# Minibinder substitutions against a Prevotella leucine-rich repeat protein

The target was a leucine-rich repeat protein from Prevotella, or possibly one domain of it.

Target sequence: MFSNKEFTSLREIGFFGASELAKGAFKNVVVSGVLIYPSSCKAVSDGCFFNATIDTIDIPASVTYLAGTCFHSSKTKNIIFRSKTPPKLYGYQEFGGKIRMGKIYIPDNSIELYRTKWGSWLPFAPLSEYQG

Starting minibinder sequence: QPLSFAQQHPEIGYEIPDLISDKFEATGDKDPYSPEAIKRRAEIMLEVAKSVNKKYGVFSEEKKEIIEKAKEKAIKEGNLNILLNAILD

All structures and binding effects described here came from computation rather than measurement.

## Design 1: S4L

Binding with S4L was predicted to worsen relative to the starting design, the initial lead. In the binder's N-terminal loop, Ser4 had rested against target Ser120 and Trp121. Leu4 kept only Trp121, adding a backbone hydrogen bond to it. Binder Leu3 also reached Trp121, but Pro2 lost its backbone hydrogen bond to target Arg115, suggesting that the larger side chain rearranged the loop at a net cost. The substitution was discarded.

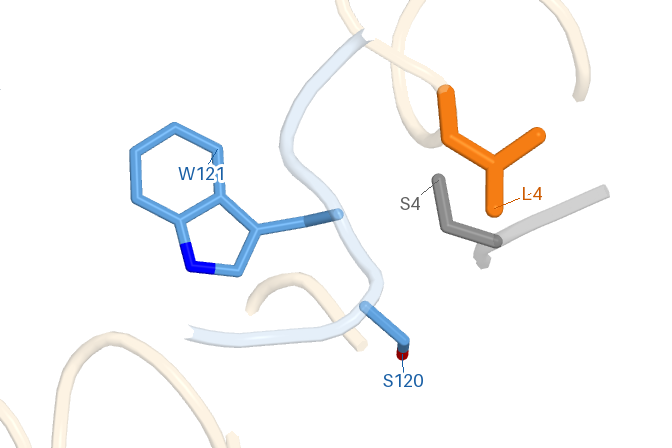
S4L near target Ser120 and Trp121, with the old binder superposed on the new pose, the old side chain in gray, the new one in orange and target residues in blue. These views use one predicted model apiece and draw its polar contacts as dashes; the text follows the consensus of the predictions, so the two can differ.

## Design 2: Y33G

The Y33G variant's predicted affinity fell below that of the current lead. Binder loop residue Tyr33 had lain against target Tyr90 and Tyr92 and hydrogen-bonded to Asp46. Glycine made no lasting contact, and neighboring Pro32 lost its backbone hydrogen bond to target Tyr92. Removing the ring and loosening the loop probably both contributed. Tyr33 was retained.

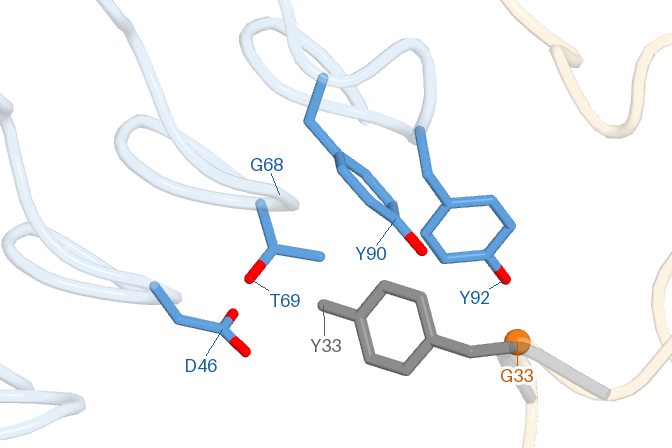
Y33G with target Asp46, Gly68, Thr69, Tyr90 and Tyr92.

## Design 3: R41H

On this prediction, R41H made essentially no difference to binding. Arg41, in binder helix 2, had hydrogen-bonded to target Tyr92. Histidine preserved a hydrogen bond and also leaned against that tyrosine, so a polar partner appeared sufficient without arginine's length or full charge. The current lead was unchanged.

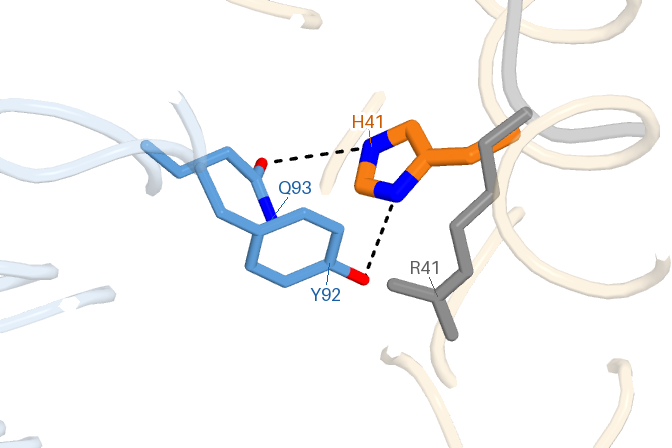
R41H beside target Tyr92 and Gln93.

## Design 4: D18Y, P32I and L88Y

Incorporating D18Y, P32I and L88Y was predicted to reduce affinity sharply. In the current lead, Asp18 of helix 1 touched target Lys98 and formed a salt bridge with Arg100, loop residue Pro32 engaged target Tyr92, and Leu88 of helix 4 lay against target Trp121. The variant could not be placed reliably on the target, so its contacts were unknown. Lost charge pairing or crowding was plausible, but no single substitution could be blamed. All three were discarded.

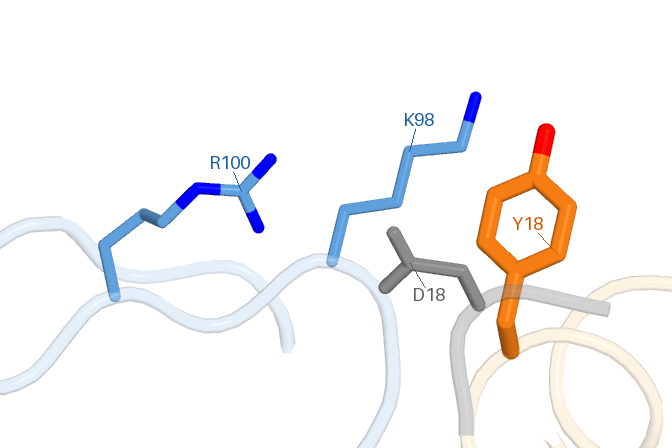
D18Y with target Lys98 and Arg100.

## Design 5: N79D

Modelled binding worsened with N79D. Binder Asn79, in the loop before helix 4, adjoined target Gly91, and aspartate did the same. Elsewhere, binder Pro32 lost its backbone hydrogen bond to target Tyr92. Because the two side chains are similar in size, the new negative charge may have been poorly accommodated, although the contacts did not establish this. Asn79 was retained.

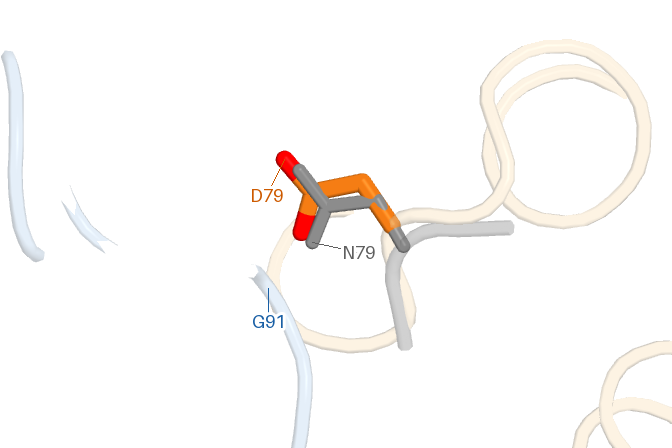
N79D next to target Gly91.

## Design 6: P2Y, S4A and F24L

The computed affinity of the P2Y, S4A and F24L variant sank far below that of the current lead. In the N-terminal loop, Tyr2 met target Pro123 in place of Pro2's backbone hydrogen bond to Arg115. Ala4 only grazed target Trp121, although binder Leu3 gained contact with it. In helix 1, Leu24 kept little of phenylalanine's contact with target Gln93. Binder Pro32 also lost its hydrogen bond to target Tyr92, and Tyr33 its contact with target Tyr90. The losses were too dispersed to assign to one substitution, and none of the three was kept.

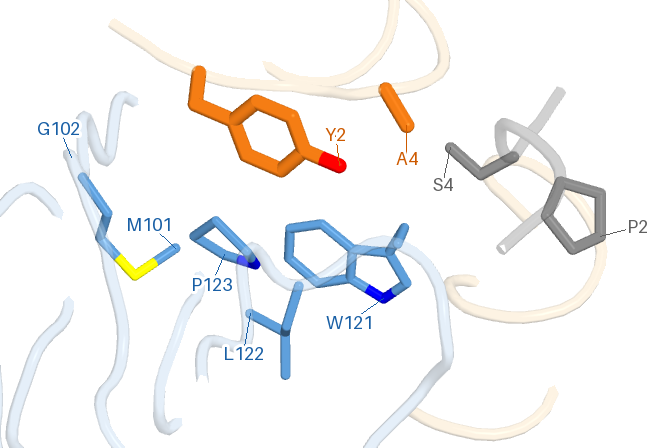
P2Y and S4A with target Met101, Gly102, Trp121, Leu122 and Pro123, the old binder superposed on the new pose.

## Design 7: N79W

According to the prediction, N79W made binding much weaker. Whereas binder Asn79 had sat against target Gly91, tryptophan merely brushed Tyr90 and Gly91, and binder Tyr33 lost its hydrogen bond to target Asp46. Together with N79D, this suggested a position suited to a compact, neutral side chain. The current lead stood.

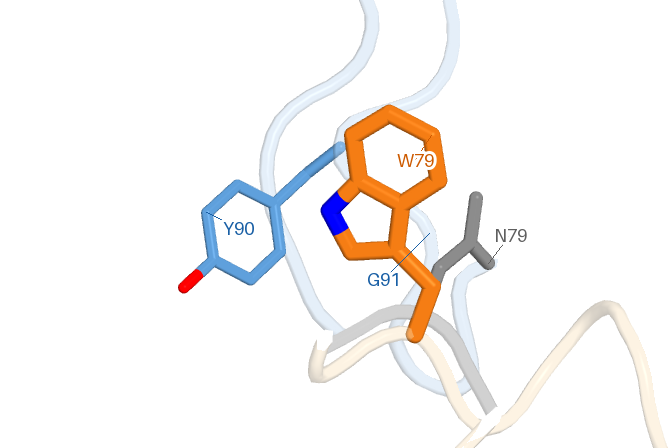
N79W near target Tyr90 and Gly91.

## Design 8: P17L, A26E and E43K

Incorporating P17L, A26E and E43K was predicted to boost affinity. In helix 1, Pro17 had grazed target Gly97, and leucine extended this faint contact to Ile99 and Trp121. Binder positions 26 (helix 1) and 43 (helix 2) had no persistent target contact before or after. Binder Gln1 gained contact with target Glu112, while the Pro2–Arg115 and Tyr33–Asp46 hydrogen bonds and the Ser4–Ser120 contact (binder residues first) disappeared.

These contacts did not readily explain the gain. Replacing proline may have steadied the helix, but no substitution was tested alone. All three were carried forward in the new lead.

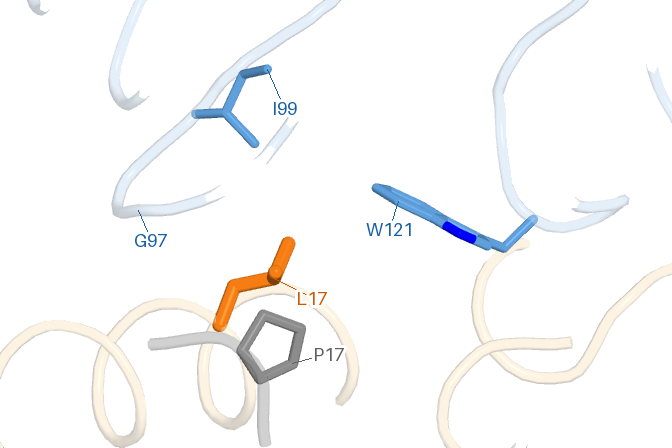
P17L with target Gly97, Ile99 and Trp121.

## Design 9: S21I

Binding with S21I was computed to worsen greatly. Ser21, in binder helix 1, had nestled against target Gly97 and Lys98, whereas the isoleucine variant yielded no dependable bound arrangement. A branched, nonpolar side chain may have been a poor fit so close to the target backbone and a charged lysine. The substitution was discarded.

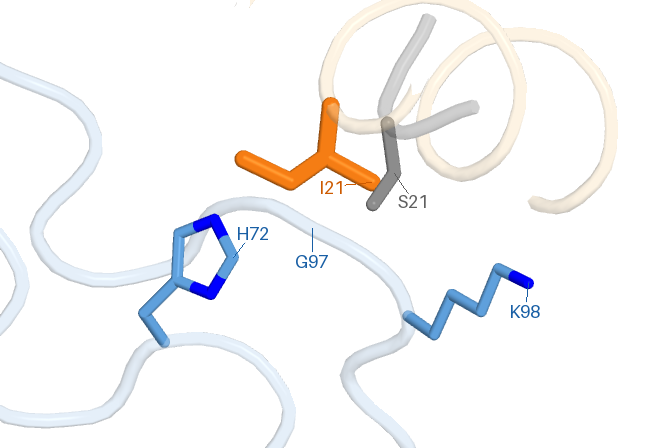
S21I with target His72, Gly97 and Lys98.

## Design 10: Q7G, L17Y and Y33E

The Q7G, L17Y and Y33E variant's expected affinity dropped far below that of the current lead, and the binder shifted on the target. Gly7 lacked the N-terminal glutamine's light contacts with target Arg115 and Ser120 to Leu122, and Glu33 gave up the contacts with target Tyr90 and Tyr92. Tyr17 engaged more fully than leucine, meeting target Ile99 and Trp121 and hydrogen-bonding to the Phe95 backbone.

Binder Tyr14 and Asn85 also gained contacts, while Gln1, Ser4 and Ser21 lost some. Removal of the Tyr33 ring plausibly contributed, given Y33G, but its share was not isolated. The set was discarded.

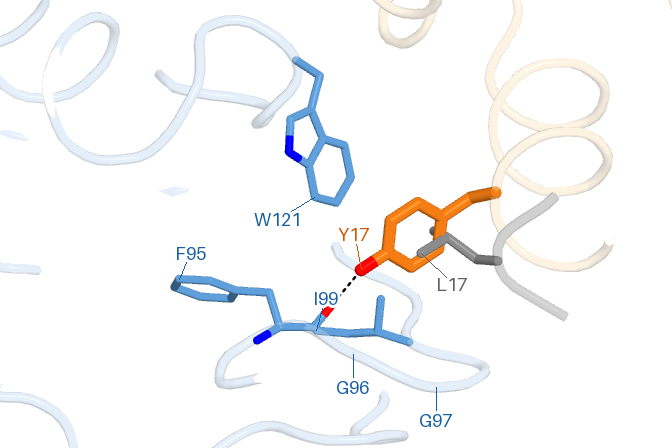
L17Y with target Phe95, Gly96, Gly97, Ile99 and Trp121.

## Design 11: D89L

On this prediction, D89L left binding far weaker. The binder's C-terminal Asp89 had lain against target Gly119 and Ser120, hydrogen-bonding to the Ser120 side chain and the Ser120 and Trp121 backbone. Leucine, whose side chain cannot form such bonds, kept only a glancing contact with Ser120. Binder Ala6, Tyr14 and Leu17 gained contacts, while Gln1 and Ser4 lost some. Loss of the polar anchor was the likeliest cause, and Asp89 was retained.

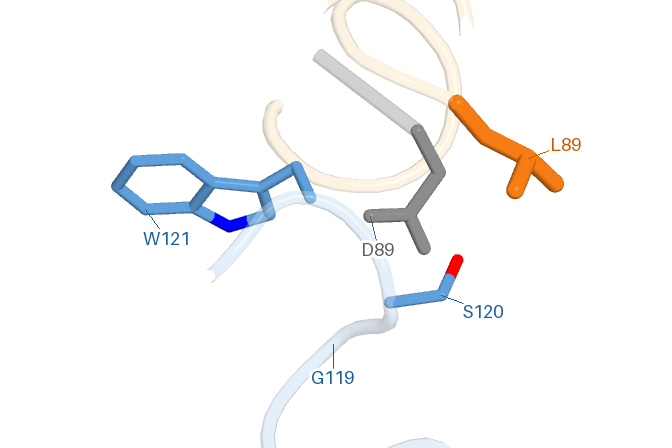
D89L beside target Gly119, Ser120 and Trp121.

## Design 12: Q7F, D18T and N81H

Incorporating Q7F, D18T and N81H was expected to reduce affinity substantially. Phe7 lost glutamine's faint contacts, and Thr18 still touched target Lys98 but lacked the salt bridge to Arg100. In helix 4, His81 preserved asparagine's contact with target Gly91 and hydrogen bond to Glu94, adding contacts with Leu89 and Tyr92 and a hydrogen bond to the Gly91 backbone. Binder Leu17 settled onto target Trp121, while Gln1 parted from target Glu112 and Ser21 from target Lys98. The lost salt bridge was a plausible but unisolated cause. None of the three was kept.

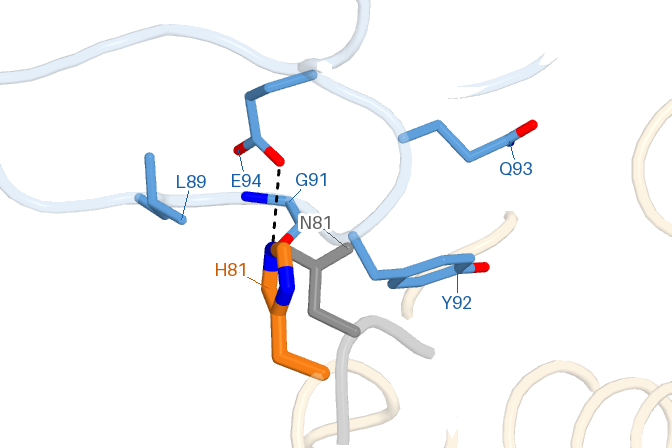
N81H with target Leu89, Gly91, Tyr92, Gln93 and Glu94.

## Design 13: S21D

Binding with S21D was predicted to improve. Aspartate maintained serine's contacts with target Gly97 and Lys98, and added a salt bridge to Lys98 and a hydrogen bond to His72. Binder Asn81 also gained a hydrogen bond to the target Gln93 backbone. A short carboxylate apparently complemented this polar, positively charged site in a way that isoleucine could not. This design became the current lead.

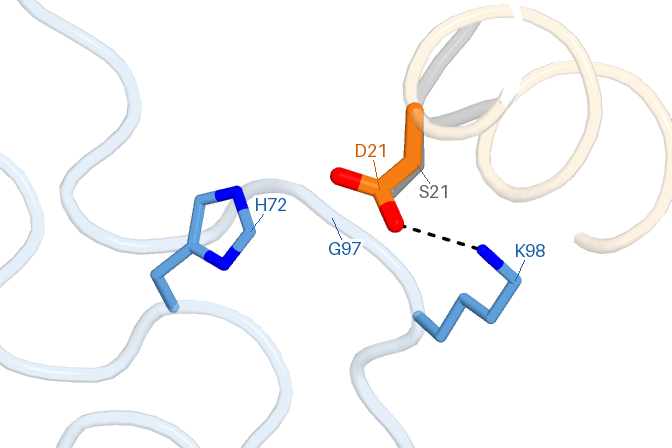
S21D with target His72, Gly97 and Lys98.

## Design 14: Q1S

The Q1S variant's modelled affinity stayed about level with that of the current lead. By this stage, the binder's N-terminal Gln1 only skimmed target Glu112 and Arg115, and serine did likewise. Shortening so peripheral a side chain presumably cost little. Gln1 was retained.

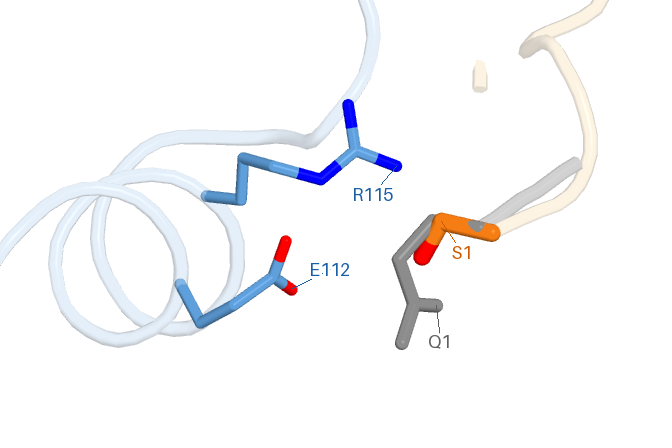
Q1S near target Glu112 and Arg115.

## Design 15: N85A

According to the prediction, N85A made binding weaker. Asn85, in binder helix 4, had hydrogen-bonded to target Trp121 and the Trp118 backbone. Alanine lost these bonds and made only slight contact with target Gly119 and Trp121, suggesting that the amide helped fasten the helix to the target. The substitution was discarded.

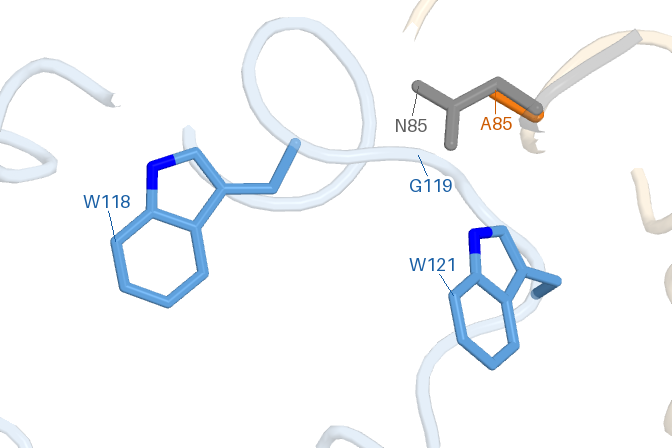
N85A with target Trp118, Gly119 and Trp121.

## Design 16: D89N

Incorporating D89N was not predicted to alter affinity appreciably. Asparagine reproduced aspartate's contacts with target Gly119 and Ser120 and its hydrogen bonds to Ser120 and Trp121, while binder Ile38 gained contact with target Tyr92. Set beside D89L, this implied that hydrogen bonding mattered more here than side-chain charge. The current lead was unchanged.

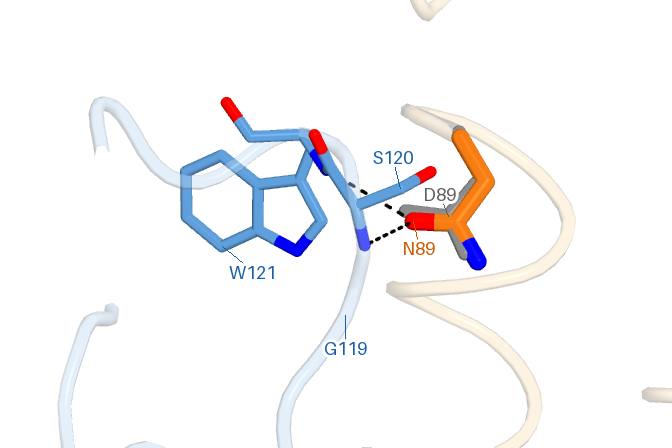
D89N beside target Gly119, Ser120 and Trp121.

## Overall best design

Design 13, carrying P17L, S21D, A26E and E43K, was the best overall. It was predicted to bind far better than the starting design, with a confidently modelled interface.

Final sequence: QPLSFAQQHPEIGYEILDLIDDKFEETGDKDPYSPEAIKRRAKIMLEVAKSVNKKYGVFSEEKKEIIEKAKEKAIKEGNLNILLNAILD

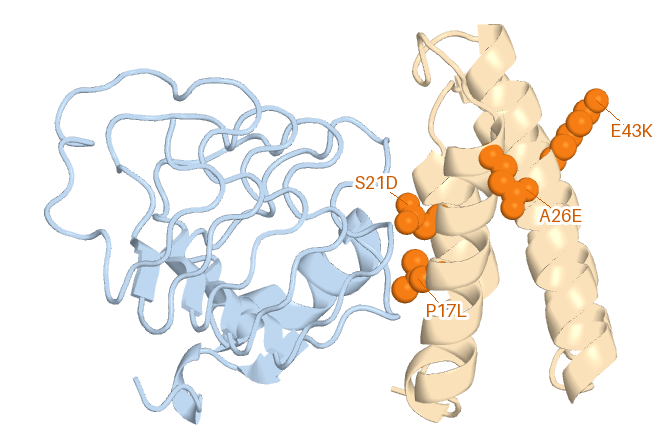
The whole final complex, with the target in pale blue, the binder in pale orange and side chains differing from the start as orange spheres.

## What the predictions favored

Facing target His72, Lys98 and Arg100, the predictions favored an acidic helix 1. Binder Asp21 gave the only gain traceable to a single substitution, joining Asp22 in pairing with Lys98, while Asp18 paired with Arg100. Both designs that replaced Asp18 fared much worse, although each carried other changes. Leu17, Glu26 and Lys43 were supported only as a group.

Along target Tyr90 to Glu94, the preferred binder had an aromatic ring at position 33, a hydrogen-bonding arginine or histidine at 41, and a compact, neutral asparagine at 79. Phe24, Leu80 and Asn81 also lined this stretch but were never varied alone.

At target Trp118 to Trp121, the predictions favored hydrogen-bonding side chains: asparagine at binder position 85 and aspartate or asparagine at 89. Binder Ser4, Leu84 and Leu88 lay against Trp121, while position 1 tolerated shortening.

The changes to avoid, on these predictions, were nonpolar replacements at binder positions 4, 21, 85 and 89, bulk or negative charge at 79, and loss of the ring at 33. New contacts elsewhere did not make up for disrupting these sites.